Biochemist: A lone phenylalanine sits among the aliphatic and charged residues of this site. The target is a PIN domain-containing protein from Pseudomonadota, or possibly one domain of it: MKTYGLDTNVVLRLILDDDPAQRRAALIFGAGLGREHSAFLSLISLLELDWALRSQYGFQKADVATAIGKLLHTRGLAVEHHSMVVQALRLVESSNADFADALIACRSLDVGCVSIKTFDKKAAGKIPGMELLA

The starting design is a 75-residue minibinder: RKIREYYASSGQGYDSLFDALQAADKDDEVDLENGEIEILDVDELDDPDVILAVRITYTDENGDEQEYDFYSRRQ

Predicted structure:
């Protein structure tokens, strides 16, 4: 079974209805997941998706978390560092953290960083391991 | 296997996968939190008015496999 990487725009067409032709192609591809092919969604694409959903489509933090959570449960779609993404989603739910900040922190701690330096006072207050640089 | 049908608030069905899955989350009989989501090929259905179809599969508390199909229809 072949595995394809998905960029952020393909995921957006799959989730949303803003380009009928590309959406139809994405849905046909999606219908083959776990039957004819598999897909891989990287952490880079997830962060780009978070930005696009919030800045371009007006999603709230909870709506982004819901969308990403559904991707984690989609048959045939392998999300990079699945358990780390789950952990980041839990931080969004429990502390109202931004998904991007939560994932940055989870990834940094995973590679052995002792903490994550930030100028964002809100992120430092919400996310274990983030601390102000001042 | 149970079938659920949803219509978009604008009268065109749920045009987005996100909206269809949010509607499914409100169904008390479906454990979407632990369910696996499969996108179905609407061209394989005998109903040309269905514009989006998803299947949710999960194992219930008794260990039984449950399977729900959700269709979004053009009104």
């Amino acid at each position: 079974m072949k595995t394809y990487g998905l960029d952020t725009n393909v995921v957006l067409r799959l989730i949303l209805d803003d380009d009928p032709a590309q959406r139809r192609a994405a849905l046909i591809f999606g219908a083959g997941l776990g039957r004819e092919h598999s897909a891989f969604l990287s952490l880079i694409s997830l962060l780009e998706l978070d930005w696009a959903l919030r800045s371009q489509y007006g999603f709230q933090k909870a709506d982004v978390a819901t969308a990403i959570g559904k991707l984690l449960h989609t048959r045939g779609l392998a999300v990079e560092h699945h358990s780390m993404v789950v952990q980041a989603l839990r931080l969004v739910e429990s502390s109202n953290a931004d998904f991007a900040d939560a994932l940055i922190a989870c990834r940094s701690l995973d590679v052995g960083c002792v903490s994550i330096k930030t100028f964002d006072k809100k992120a430092a207050g919400k996310i274990p391991g983030m601390e102000l640089l001042a | 296997r149970k079938i659920r049908e949803y219509y978009a608030s604008s009268g065109q069905g749920y045009d987005s996968l996100f909206d269809a899955l949010q509607a499914a989350d409100k169904d008390d009989e479906v454990d979407l939190e632990n369910g696996e989501i499969e996108i179905l090929d609407v061209d394989e259905l005998d109903d040309p008015d269905v514009i989006l179809a998803v299947r949710i599969t999960y194992t219930d508390e008794n260990g039984d496999e449950q399977e729900y199909d959700f269709y979004s229809r053009r009104q």

Structural biologist: Every structure and outcome here is a prediction, with no measured affinity behind it. Substitutions are always in the binder, and each mutant is compared with the parent, the best design so far.

Biochemist: Will the target be bound less tightly after D25E/E33A/L52K?

Structural biologist: Yes, far less tightly by prediction, with no reliable pose. In the parent, helical D25 forms a salt bridge with target K70, loop residue E33 makes a backbone hydrogen bond to target H73, and strand residue L52 rests on target L27. Lysine seems ill suited to facing leucine, but the effects cannot be separated.

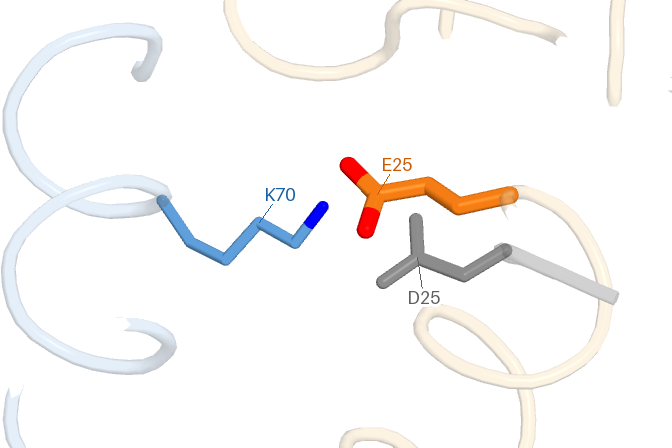
D25E overlaid on the parent's pose near target K70, with the old side chain gray, the new one orange and target residues blue. Dashes in these pictures mark polar contacts in a single prediction; the description keeps to bonds found in a majority of the models.

Biochemist: Is F18Y better, worse or a tie?

Structural biologist: Far worse, as modelled. F18, in the binder's first helix, lies against target I15, F59, D63, T66 and A67 and shares a backbone hydrogen bond with I15. Tyrosine adds only a hydroxyl, and without a trustworthy pose the loss is unexplained.

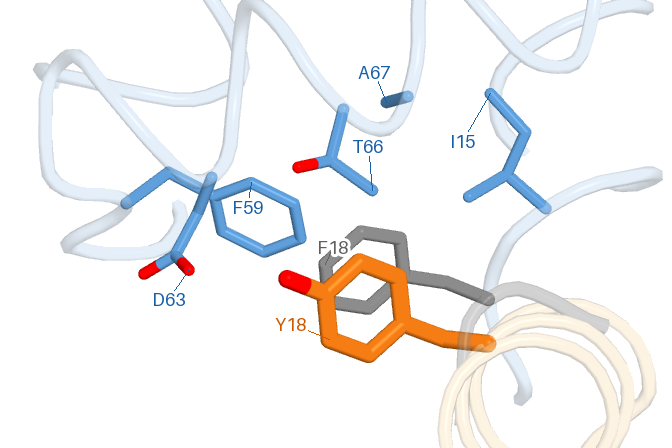
F18Y overlaid on the parent's pose among target I15, F59, D63, T66 and A67.

Biochemist: How does I39L alter the interaction?

Structural biologist: The predicted interaction is greatly diminished, and no convincing complex forms. I39, on the binder's second strand, fits against target L14, G30 and A31. Leucine is just as hydrophobic but branches differently, so shape probably matters.

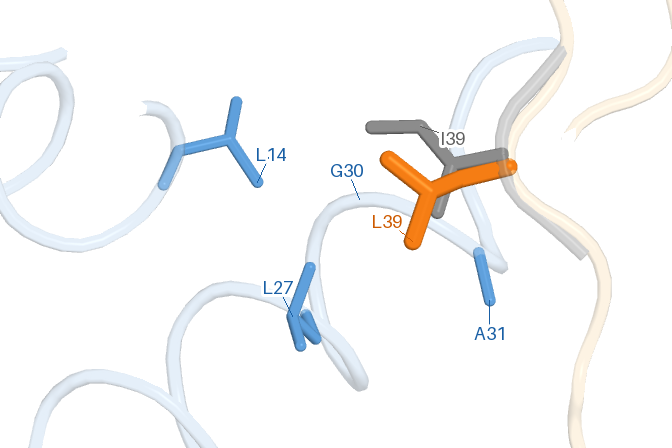
I39L overlaid on the parent's pose near target L14, L27, G30 and A31.

Biochemist: True or false: D15E would outperform the parent.

Structural biologist: False, it is predicted to fall far short, with no dependable pose. Binder loop residue D15 makes a backbone hydrogen bond to target R23 but presses against the like charge of target D17. Glutamate keeps that charge, and its extra reach may aggravate the repulsion.

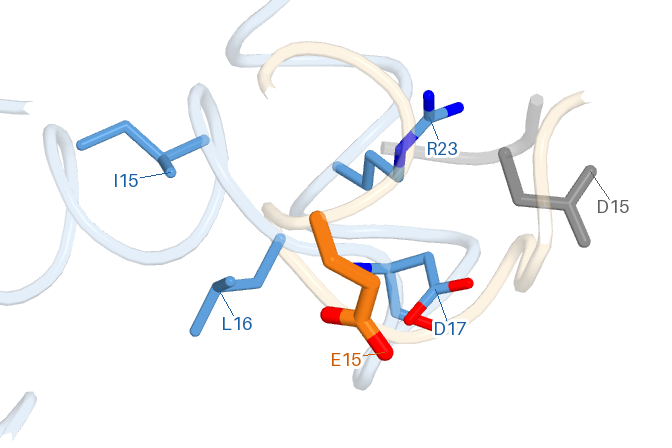
D15E overlaid on the parent's pose near target D17 and R23.

Biochemist: With I39Y as the only difference, would binding stay the same?

Structural biologist: No, predicted binding decreases. The tyrosine hydrogen bonds to the target's L14 backbone and touches L14, L27, G30 and T74, leaving A31. Binder L32 gains a backbone hydrogen bond to target K70, but the binder's helix loses L17's contact with L14, F18's backbone bond and D25's salt bridge. The bulky ring may shift the whole fit.

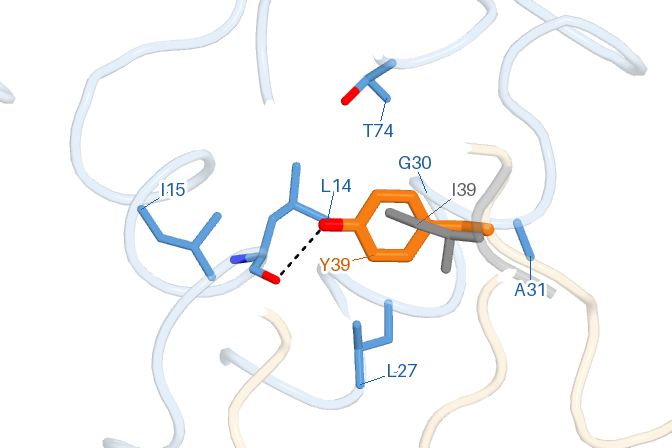
I39Y among target L14, L27, G30, A31 and T74.

Biochemist: Does D15K loosen the hold on the target?

Structural biologist: No, the predicted hold is tighter, and this mutant becomes the parent. K15 keeps the contact with target D17 and the backbone bond to target R23, although binder L17 slips off target L14. No new salt bridge appears, so relief of the repulsion is the likely benefit.

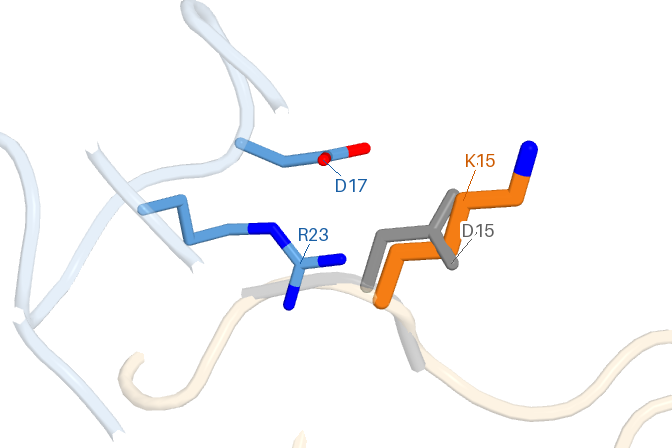
D15K beside target D17 and R23.

Biochemist: How would you tag I39R: better, worse or tie?

Structural biologist: Far worse in the prediction, with no credible pose. A long, charged side chain presumably suits the nonpolar surface of target L14, G30 and A31 poorly.

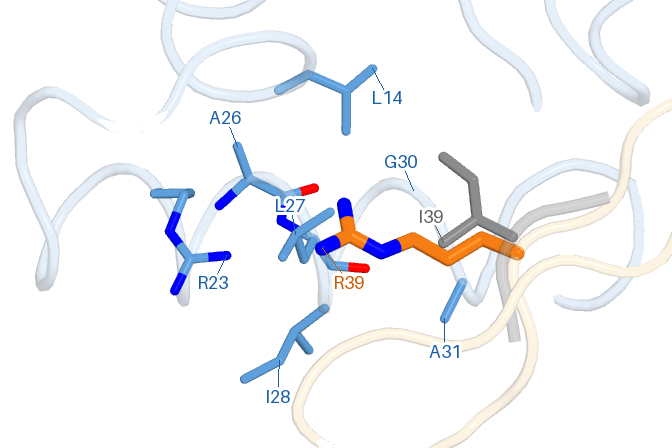
I39R overlaid on the parent's pose near target L14, L27, G30 and A31.

Biochemist: What does E36K/E38I/L52I do to the interaction?

Structural biologist: It sharply diminishes the computed interaction, leaving the pose uncertain. Binder strand residues E36 and E38 both touch target R75, E38 through a salt bridge. Removing both acids and adding a positive charge plausibly hurts, though L52I, facing target L27, may contribute.

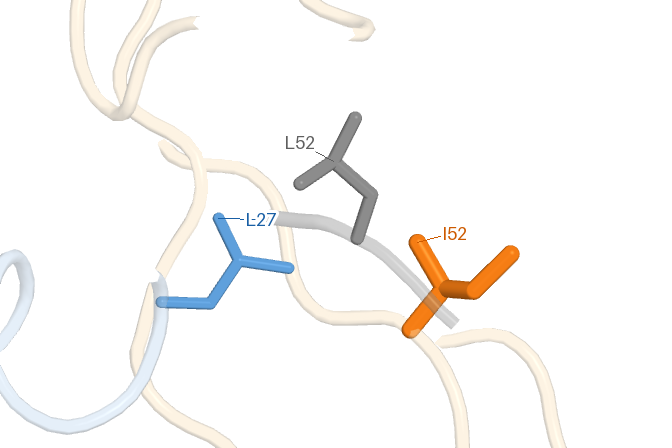
L52I overlaid on the parent's pose beside target L27.

Biochemist: True or false: F18Y would outperform the parent that carries K15.

Structural biologist: True, it is predicted to, and it is carried forward. Y18 keeps the backbone bond to target I15 and the contacts with F59, T66 and A67, while trading D63 for packing against I15. Binder L17 regains target L14. Only D15K separates this from the earlier F18Y mutant, so tyrosine's value apparently depends on its background.

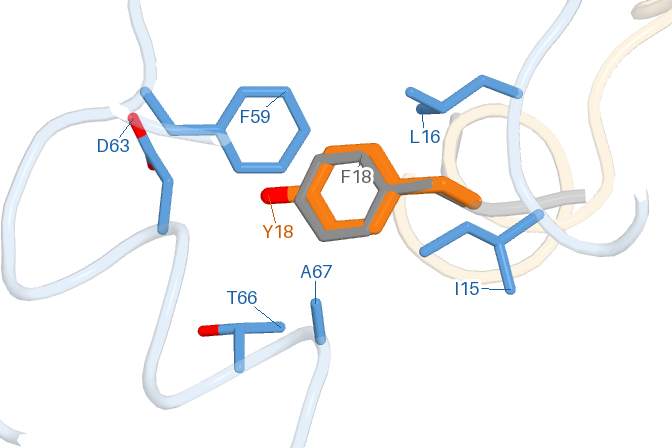
F18Y among target I15, F59, D63, T66 and A67.

Biochemist: Would binding be unchanged with K26E alone?

Structural biologist: No, predicted binding drops steeply and no reliable pose remains. K26, in the binder's helix, has no persistent target contact, so the interface offers no explanation. Reversing its charge might unsettle the binder itself.

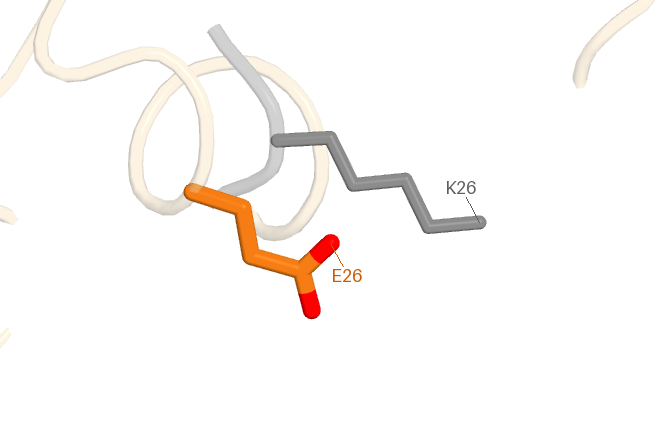
K26E overlaid on the parent's pose, with no target residue close enough to show.

Biochemist: Is the target bound less tightly after Y6R?

Structural biologist: Yes, less tightly in the model. Neither residue steadily touches the target from this spot on the binder's first strand. Binder L17 loses its backbone hydrogen bond with target I15, suggesting an indirect effect.

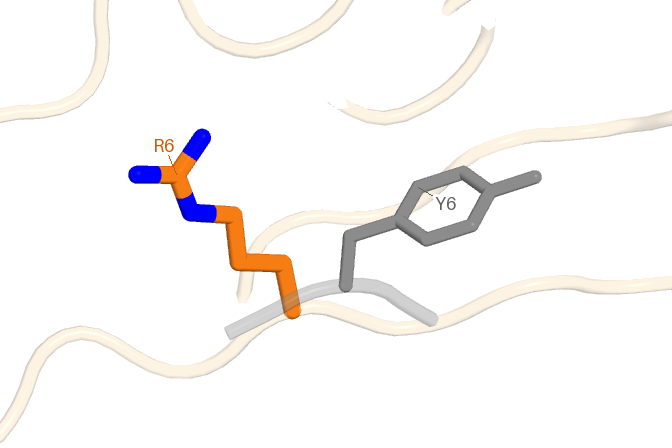
Y6R, with no target residue close enough to show.

Biochemist: Better, worse or tie for E29G/L32I/E44D?

Structural biologist: Far worse by prediction, without a convincing pose. All are in binder loops: E29 has no lasting target contact, L32 grazes target K70, and E44 forms a salt bridge with target R35. Glycine adds flexibility and aspartate shortens the reach, but no single cause can be assigned.

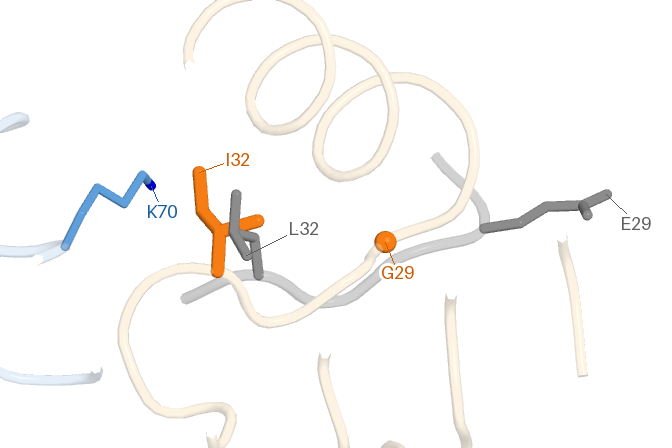
L32I and E29G overlaid on the parent's pose, with target K70.

Biochemist: How does L32I by itself alter the interaction?

Structural biologist: The modelled interaction is much diminished. I32 still just brushes target K70. Binder S16 gains a hydrogen bond to the target's I15 backbone, but binder L17 and G35 lose backbone bonds to target I15 and H73, respectively. Branching nearer the main chain may reshape the loop in this parent.

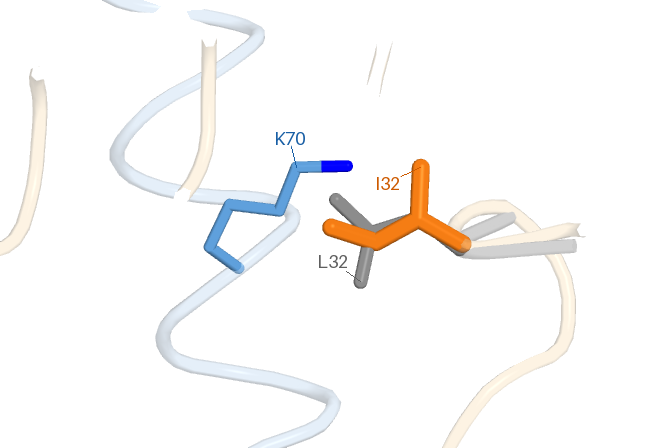
L32I beside target K70.

Biochemist: True or false: A20L/L32I/L52V would beat the parent.

Structural biologist: True, according to the prediction, and it becomes the parent. L20, in the binder's helix, has no steady target contact, just like the alanine. I32 grazes target K70, and the smaller V52 only skims target R23 and L27, where leucine packed against L27. The same backbone bonds vanish as with L32I alone, so contacts do not explain the gain. A20L, L52V or both apparently compensate, perhaps through the binder's internal packing.

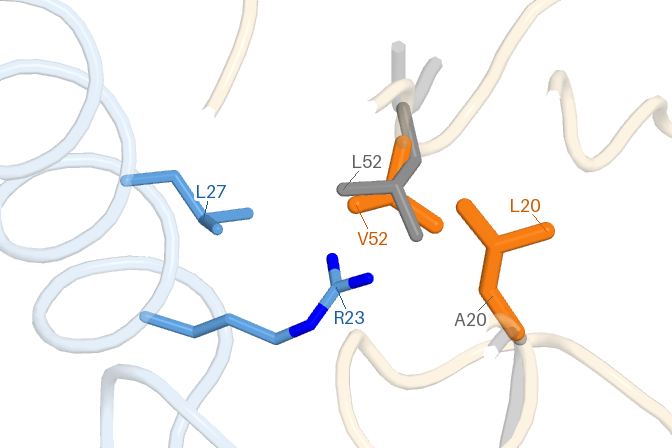
L52V and A20L, with target R23 and L27.

Biochemist: If L17G/L21W/E33L were the only changes, would binding hold steady?

Structural biologist: No, predicted binding falls greatly, with no dependable pose. In the parent, L17 covers target L14 and I15, L21 leans on target K70, and E33 hardly reaches target H73. Glycine strips a hydrophobic side chain from the helix and tryptophan may crowd its neighbours, but neither effect is isolated.

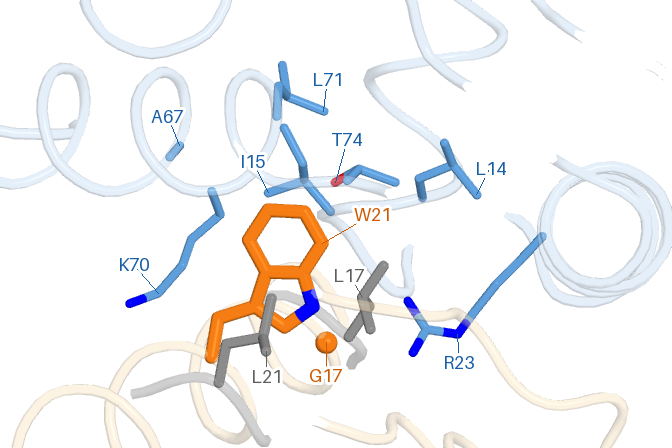
L21W and L17G, with target L14, I15, A67 and K70.

Biochemist: Will S16K weaken the grip?

Structural biologist: Yes, the predicted grip is weaker. This binder loop position touches target L16 and D17 with either side chain, so the contacts give no reason. A second lysine near that aspartate brings no salt bridge.

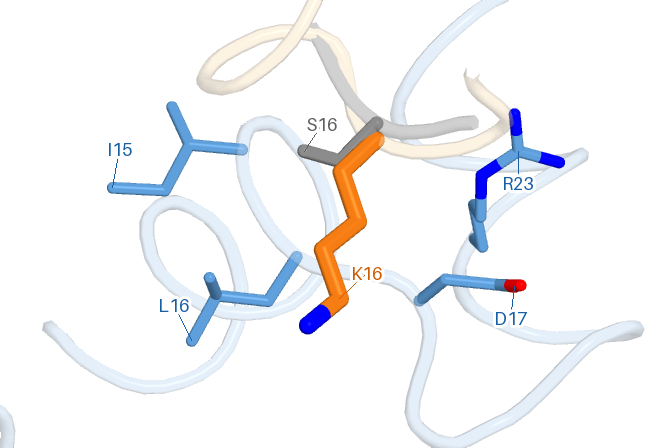
S16K near target L16 and D17.

Biochemist: And L17E: better, worse or tie?

Structural biologist: Far worse, as computed. Glutamate makes only glancing contact with target L14 and I15, where leucine nestled. Binder S16, Y18 and E38 also lose packing against target D17, T66 and R75, respectively. A charge on this hydrophobic patch probably loosens the wider interface.

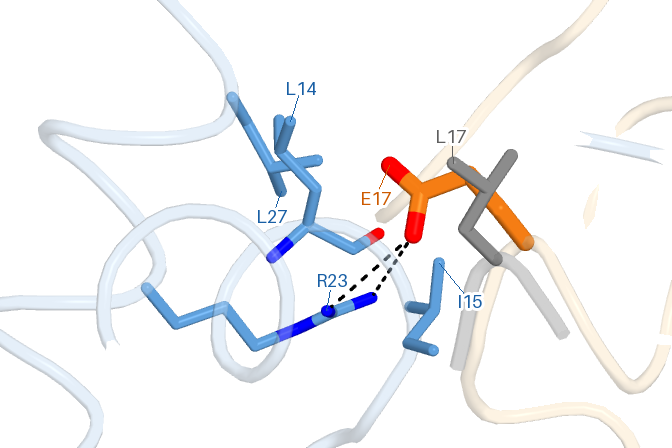
L17E near target L14, I15, R23 and L27.

Biochemist: Which design comes out best overall?

Structural biologist: The one carrying D15K/F18Y/A20L/L32I/L52V, which has a confidently modelled interface and is predicted to bind far better than the start: RKIREYYASSGQGYKSLYDLLQAADKDDEVDIENGEIEILDVDELDDPDVIVAVRITYTDENGDEQEYDFYSRRQ

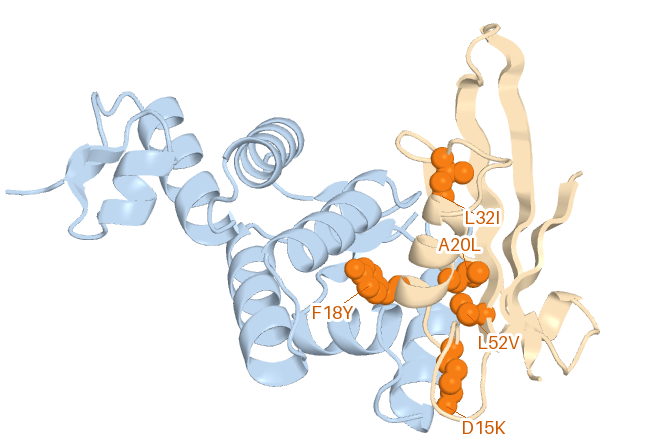
The final complex, with the target pale blue, the binder pale orange and side chains that differ from the start as orange spheres.

Biochemist: What does this target want from a binder?

Structural biologist: The predictions favor a hydrophobic centre: binder L17 on target L14 and I15, I39 on target L14, G30 and A31, and an aromatic at 18 against target I15, F59, T66 and A67. Tyrosine is preferred there only with lysine at 15, which suits the neighbourhood of target D17 better than either acid.

Around that centre, the models keep binder L21 against target K70 and the I37 backbone paired with target H73 and R75. Binder acids meet target bases: D25 with K70, E38 with R75, D43 with R24 and E44 with R35, though none is tested singly.

The predictions disfavor glutamate at 17, lysine at 16, and leucine, tyrosine or arginine at 39. They also warn against Y6R and K26E, despite the lack of steady target contact there, and against L32I without the accompanying changes at 20 and 52.